Biochemist: A tryptophan on one of the target's strands lies against two side chains of the binder. The target is a TraI domain-containing protein from Lonsdalea populi, possibly just one domain of it, and the binder is a 72-residue minibinder.

Target: MEQDFGSGSSQTLTRPASSLPEQLLSALRELVRAEFKLSNPSSGSDGWLTDDALWLISKTTADRARAWLLQQGVTSVPESNVRLFDEMQAHGLIVPTQDGKAVWSCTVTADSGWTPGRPLTLLRLAPSRI

Starting binder: MYPSIEALLERYTYLMLLARAYRLLKAARDSGEGEAGLPEEDRVFVRRFRRYLRRNGRNLNQDFVTIRPVPQ

Predicted complex (target, then binder):
Amino acid sequence: MEQDFGSGSSQTLTRPASSLPEQLLSALRELVRAEFKLSNPSSGSDGWLTDDALWLISKTTADRARAWLLQQGVTSVPESNVRLFDEMQAHGLIVPTQDGKAVWSCTVTADSGWTPGRPLTLLRLAPSRI
Amino acid sequence: MYPSIEALLERYTYLMLLARAYRLLKAARDSGEGEAGLPEEDRVFVRRFRRYLRRNGRNLNQDFVTIRPVPQ
Repeated sequence: MEQDFGSGSSQTLTRPASSLPEQLLSALRELVRAEFKLSNPSSGSDGWLTDDALWLISKTTADRARAWLLQQGVTSVPESNVRLFDEMQAHGLIVPTQDGKAVWSCTVTADSGWTPGRPLTLLRLAPSRI
Repeated sequence: MYPSIEALLERYTYLMLLARAYRLLKAARDSGEGEAGLPEEDRVFVRRFRRYLRRNGRNLNQDFVTIRPVPQ
């Protein structure tokens, strides 16, 4: 279903390469579907789904998305996590803070009482985007 | 009679299904009747989605979290 089926069958059309934001969105969708452990209460979670947002640990997400895209042969992936977050923010993949920062400093508290013991640096995503 | 998880994923994202599962589990907890008190369609969905997750090495964890941005 990832293939574009709208191309004409009688002609070979040159399709443009996916843009970096499209590639990042594809990476995030696949990581969430197949790799990330969401809403584990221990230190093993890659993120958490709340009523209004998907929250992902920022470093894990950047490292895994870069690795996934490099494995797919993408050559334009920013090496810096800061640049990667800026690309995500510029194209609406993550929700910025009121101050315009790409990442959120957040406390995390489980109903069981578990905490990581300090605030975490998280990306905030709209679940409908993923 | 009820759609499979695979059929639901043709119309809904994985996160929409996960959110639905969590809302149903919270309701089951809050009612005091557990999953047995859910309507049949919801019980079937939760059971199938839990199985789907286990096949993919994941669990439908019920230790929900609160996330609060740190003020500055």

Structural biologist: That is target W48, which meets V65 and I67 on a binder strand paired with the target's own. A binder helix covers a neighboring, largely hydrophobic patch. All the structures and outcomes here are computed predictions, not measurements.

Biochemist: With that as the parent sequence, does the binder mutation Y14V damage binding?

Structural biologist: It doesn't; predicted binding is stable. The helix tyrosine rests against target V32, whereas valine meets target R33 instead. The ring seems dispensable, but with no gain the parent stays.

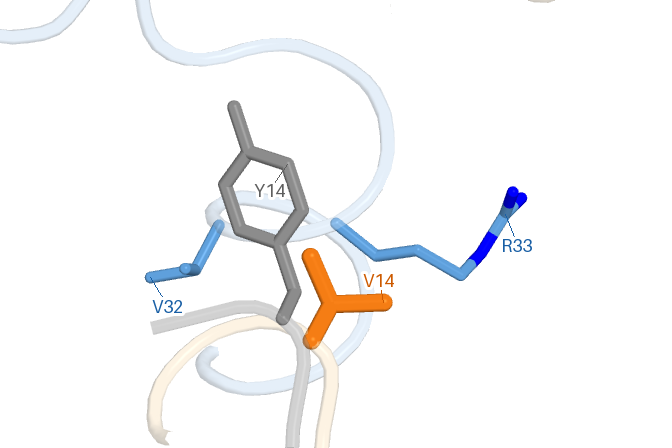
Y14V beside target V32 and R33, with the old side chain gray, the new one orange and target residues blue. Throughout, dashed lines are the polar contacts of just the one model drawn; the discussion ignores those that don't recur across predictions.

Biochemist: Does T13V raise, lower or preserve binding?

Structural biologist: It lowers predicted binding. Both residues touch target I130 from this loop position, so the contacts don't explain the drop. Valine has threonine's shape without its hydroxyl, which may matter just ahead of the helix.

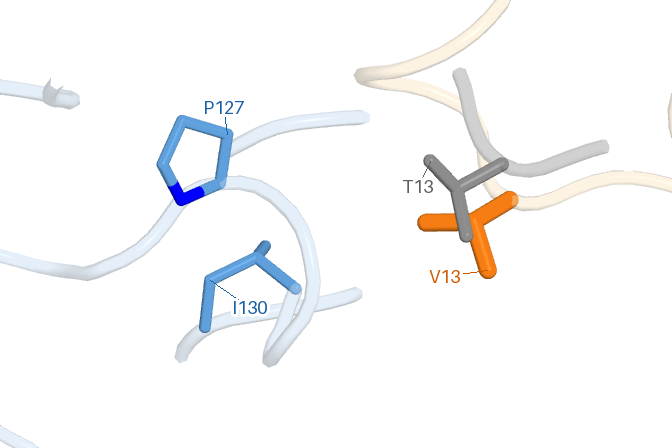
T13V with target P127 and I130.

Biochemist: Can I order F64M without worrying about losing binding?

Structural biologist: No, binding is predicted to drop. The backbone hydrogen bond to target D111 survives, though neighboring binder D63 loses contacts with target D111 and S112. Perhaps the ring steadies the loop leading into the strand better than flexible methionine does.

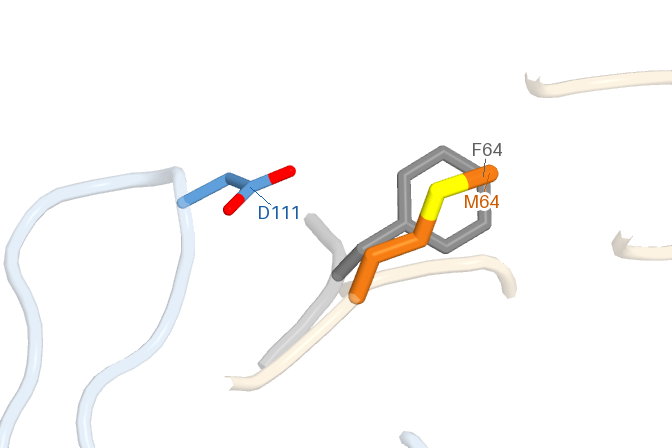
F64M next to target D111.

Biochemist: Is binding lost with I67R?

Structural biologist: No, it's preserved in the prediction, although the pose shifts. Isoleucine sits in a pocket formed by target W48, T50, W55, C106 and L122. Arginine lies along target V108, T109 and A110 instead, plausibly because its charge suits that greasy pocket poorly. The parent keeps isoleucine.

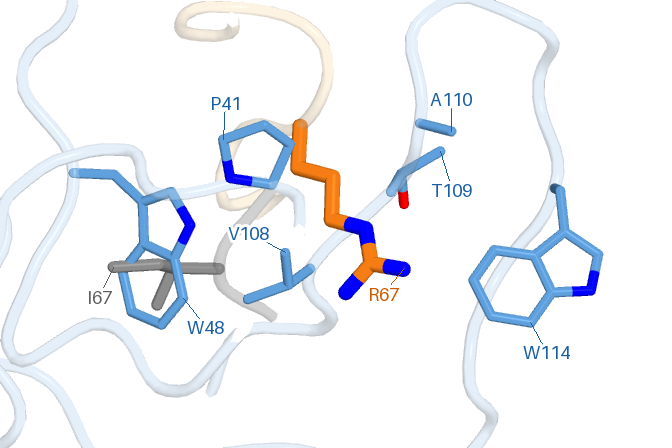
I67R with target W48, V108, T109 and A110, the old binder laid onto the new pose.

Biochemist: Would I67V harm binding?

Structural biologist: It wouldn't; modelled binding is about level. Valine still reaches target T50, W55 and C106 but falls short of W48 and L122. Partly filling the pocket appears sufficient, though no better, so the parent is unchanged.

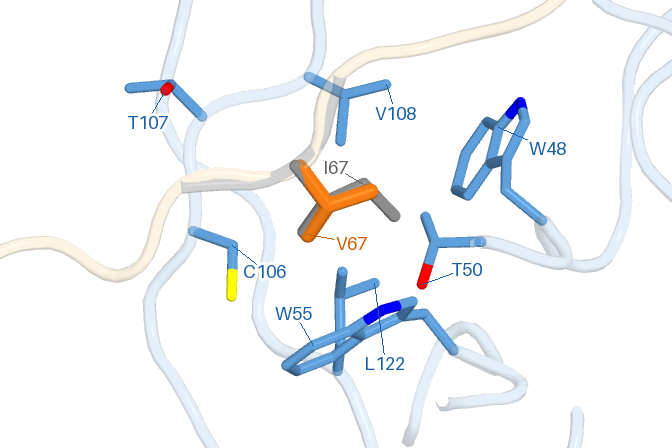
I67V among target W48, T50, W55, C106 and L122.

Biochemist: Which way does K26H move binding?

Structural biologist: Down, by the prediction. This helix lysine only grazes target D51, and histidine makes no lasting contact. So faint a contact explains little, but histidine is shorter and mostly neutral, so it may forfeit a longer-range attraction to the aspartate.

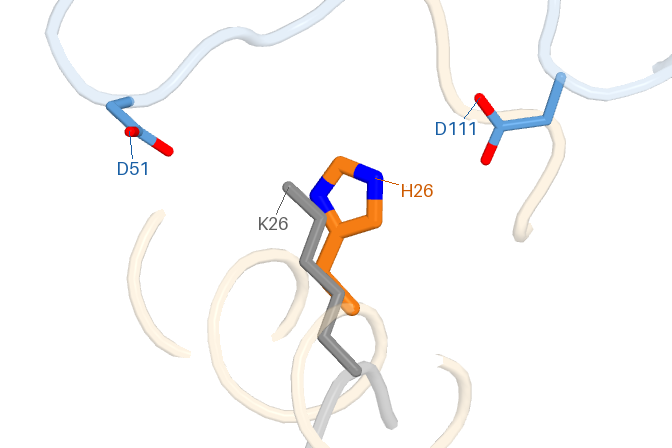
K26H with target D51 and D111.

Biochemist: Is Y22G safe to order?

Structural biologist: Yes, predicted binding holds steady. Tyrosine leans against target S39 and L49, while glycine has no persistent target contact. Those ring contacts apparently contribute little, even though glycine is also a poor helix former. The parent stays as it is.

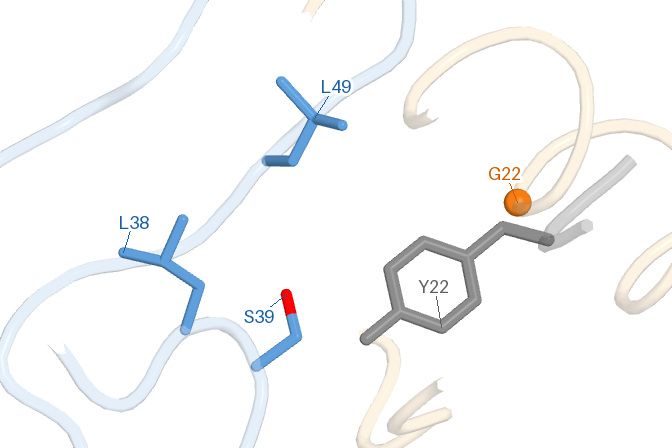
Y22G near target L38, S39 and L49.

Biochemist: Do we lose binding with V70Y?

Structural biologist: No, we gain it in the prediction. Just past the binder strand, tyrosine keeps valine's backbone hydrogen bond to target S105 and its contacts with S105 and P119, while trading C106 for T107. A broad ring probably covers this surface better, and aromatics often sit well against proline.

Binder T13 and M16 also gain contacts around target P127 and S128, but they do so in variants that don't improve, too. V70Y joins the parent sequence.

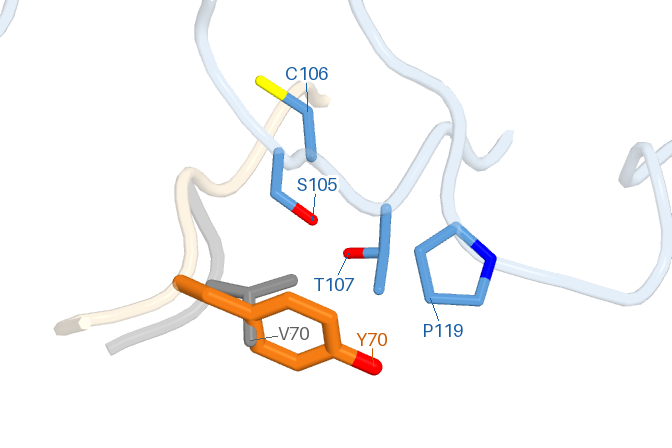
V70Y with target S105, C106, T107 and P119.

Biochemist: On that new parent, does N61Y hurt binding?

Structural biologist: It does; predicted binding suffers. The loop asparagine touches target N40, and tyrosine spreads across S39, N40 and P41. Meanwhile, binder T13, R58 and D63 lose contacts with target S128, R33 and S39, respectively. The wider footprint may come at their expense in this setting, and asparagine stays.

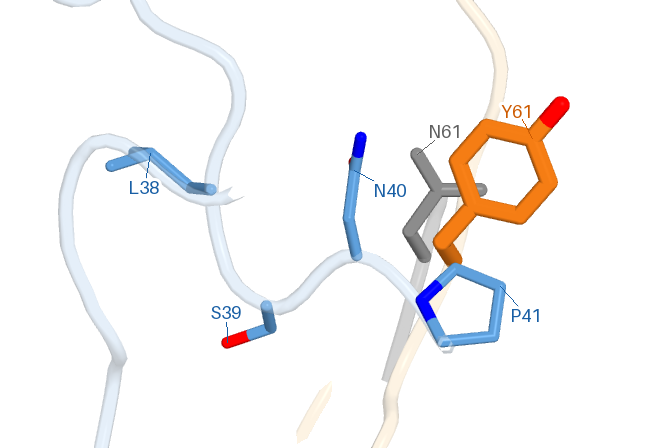
N61Y beside target S39, N40 and P41.

Biochemist: Does Y22R strengthen, weaken or preserve binding?

Structural biologist: It strengthens predicted binding. In this parent, tyrosine contacts target L49 and T50, whereas arginine merely brushes L49. Binder L15 regains target V32, while binder Y14 and R58 lose contacts, so there is no clear structural explanation.

Glycine here was neutral on the earlier parent, which suggests that removing the ring isn't enough. Positive charge near target D51 could help, though no salt bridge appears. The parent sequence now carries Y22R and V70Y.

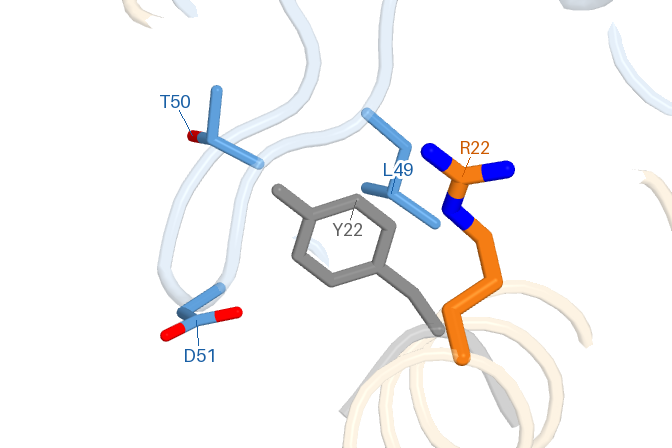
Y22R with target L49, T50 and D51.

Biochemist: Can I order R68E and expect to keep binding?

Structural biologist: Yes, binding is expected to hold. Arginine and glutamate make the same backbone hydrogen bond to target T107. Strand pairing uses the main chain, which probably explains why reversing the charge matters so little. The parent retains arginine.

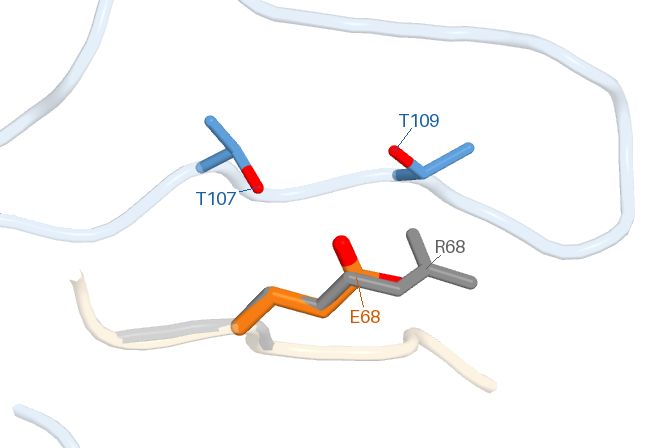
R68E alongside target T107 and T109.

Biochemist: Does M16F cost us binding?

Structural biologist: Yes, computed binding declines. In the current parent, methionine reaches from the helix to target P127 and S128, and phenylalanine makes no consistent target contact. A flexible chain may settle against this surface where a rigid ring cannot. Methionine stays.

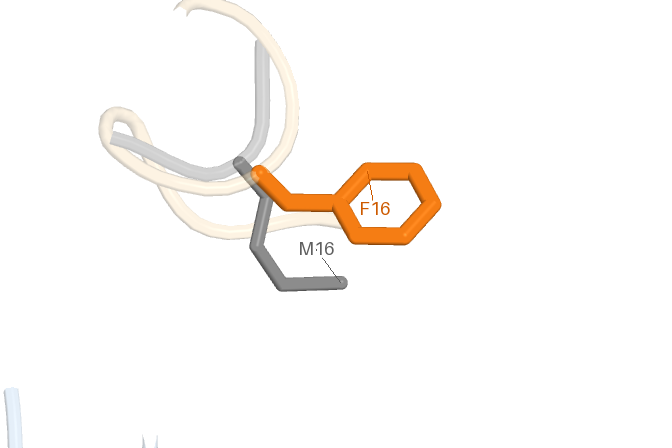
M16F, with the old binder laid onto the new pose and no target residue close enough to be drawn.

Biochemist: Does N61Y damage binding now that the parent includes Y22R?

Structural biologist: It doesn't; this time predicted binding is stable. Here asparagine touches target S39 and hydrogen-bonds to the backbone of L38. Tyrosine keeps only the S39 contact, but the losses elsewhere don't recur. Its effect seems to depend on the surrounding sequence, and since it helps in neither parent, it isn't adopted.

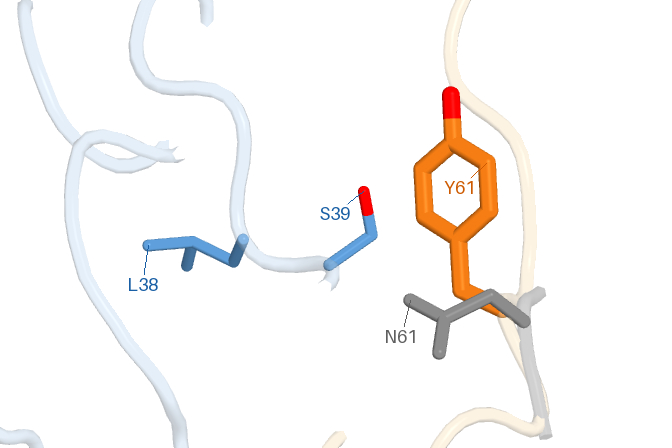
N61Y with target L38 and S39.

Biochemist: Does I67W raise binding, lower it or leave it alone?

Structural biologist: It lowers predicted binding sharply, and the pose shifts. Tryptophan keeps target W48 but leaves the rest of the pocket for V108, T109, A110, W114 and P116. The strand slips by two residues: binder T66 now pairs with target D111, and binder R68 with target T109. Binder F64 loses its backbone bond, and binder V65 loses target W48.

The ring is probably too large for the pocket. Arginine also moved the pose without this penalty, so tryptophan's rigid bulk may be harder to accommodate than a flexible chain. The variant is dropped.

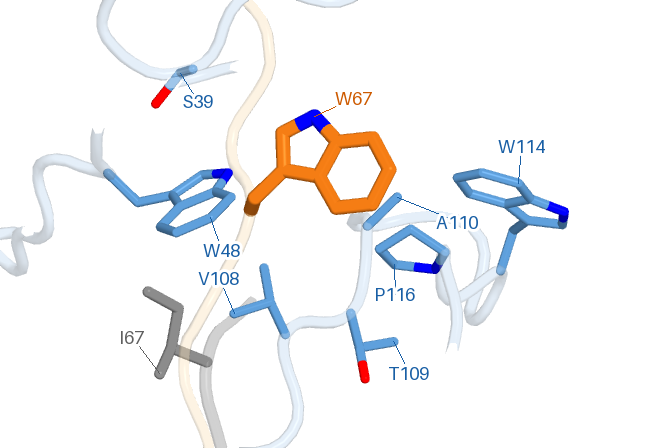
I67W with target W48, V108, T109, A110, W114 and P116, the old binder laid onto the new pose.

Biochemist: Could I order I67L without risking binding?

Structural biologist: Yes, it should hold steady, according to the prediction. Leucine keeps target W55, C106 and L122, gives up W48 and T50, and adds V108. As with valine, a modest aliphatic chain seems to suit the pocket, but it doesn't displace the parent's isoleucine.

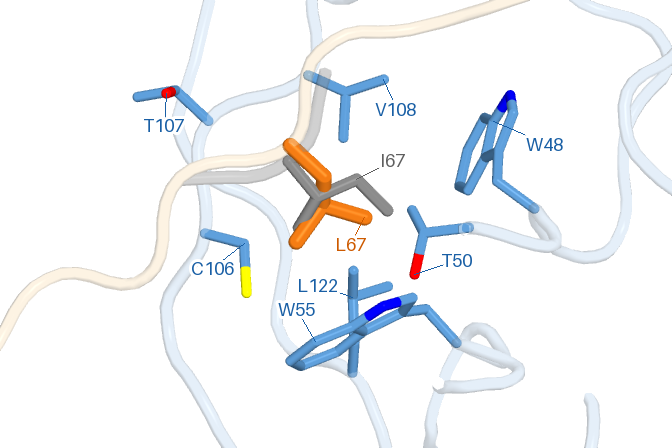
I67L among target W48, T50, W55, C106, V108 and L122.

Biochemist: Is any binding lost with D63N?

Structural biologist: No, predicted binding is preserved. The loop aspartate touches target N40, and asparagine touches P41 instead. Binder R23 also gains a hydrogen bond to the backbone of target D51, with no net benefit. The negative charge looks unnecessary, and the parent stands.

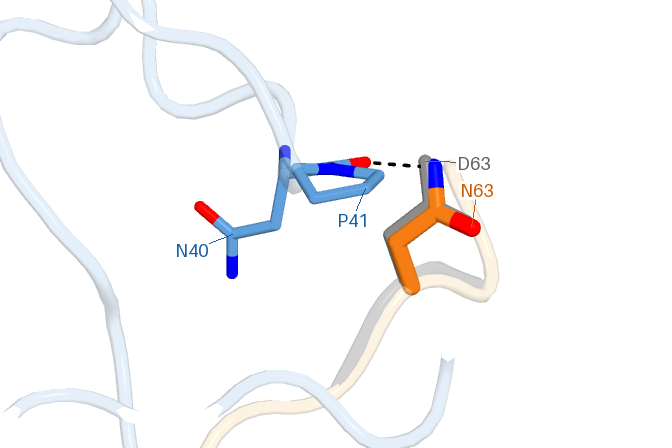
D63N beside target N40 and P41.

Biochemist: Which design comes out best overall?

Structural biologist: The starting binder plus V70Y and Y22R. Its predicted binding is far better than at the start, and its modelled interface is confident.

Best design: MYPSIEALLERYTYLMLLARARRLLKAARDSGEGEAGLPEEDRVFVRRFRRYLRRNGRNLNQDFVTIRPYPQ

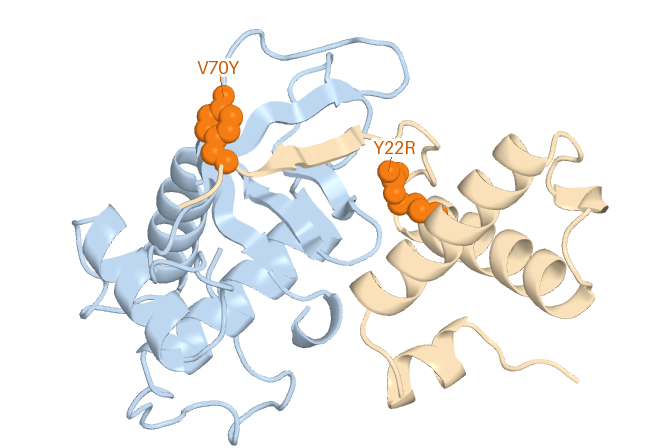
The whole final complex, with the target pale blue, the binder pale orange and the side chains that differ from the start as orange spheres.

Biochemist: So what does this target want from a binder?

Structural biologist: The predictions favor a strand held in register, with the backbones of binder F64, T66, R68 and Y70 bonded to target D111, T109, T107 and S105. Binder 67 fits the pocket by target W48 and W55 as isoleucine, valine or leucine. Tyrosine is preferred to valine at binder 70, against target P119, and phenylalanine to methionine at 64, while 68 accepts either charge.

On the helix side, the predictions favor threonine at binder 13, flexible methionine at 16, arginine at 22 and lysine at 26. Binder L15, L18 and V65 supply hydrophobic contacts, and R29 forms a salt bridge with target D111, though no variant probes those positions. Binder 14 tolerates valine and 63 tolerates asparagine.

Above all, the predictions argue against tryptophan at binder 67, where arginine also disturbs the pose. They likewise disfavor valine at 13, phenylalanine at 16 and histidine at 26, and give no reason to put tyrosine at 61.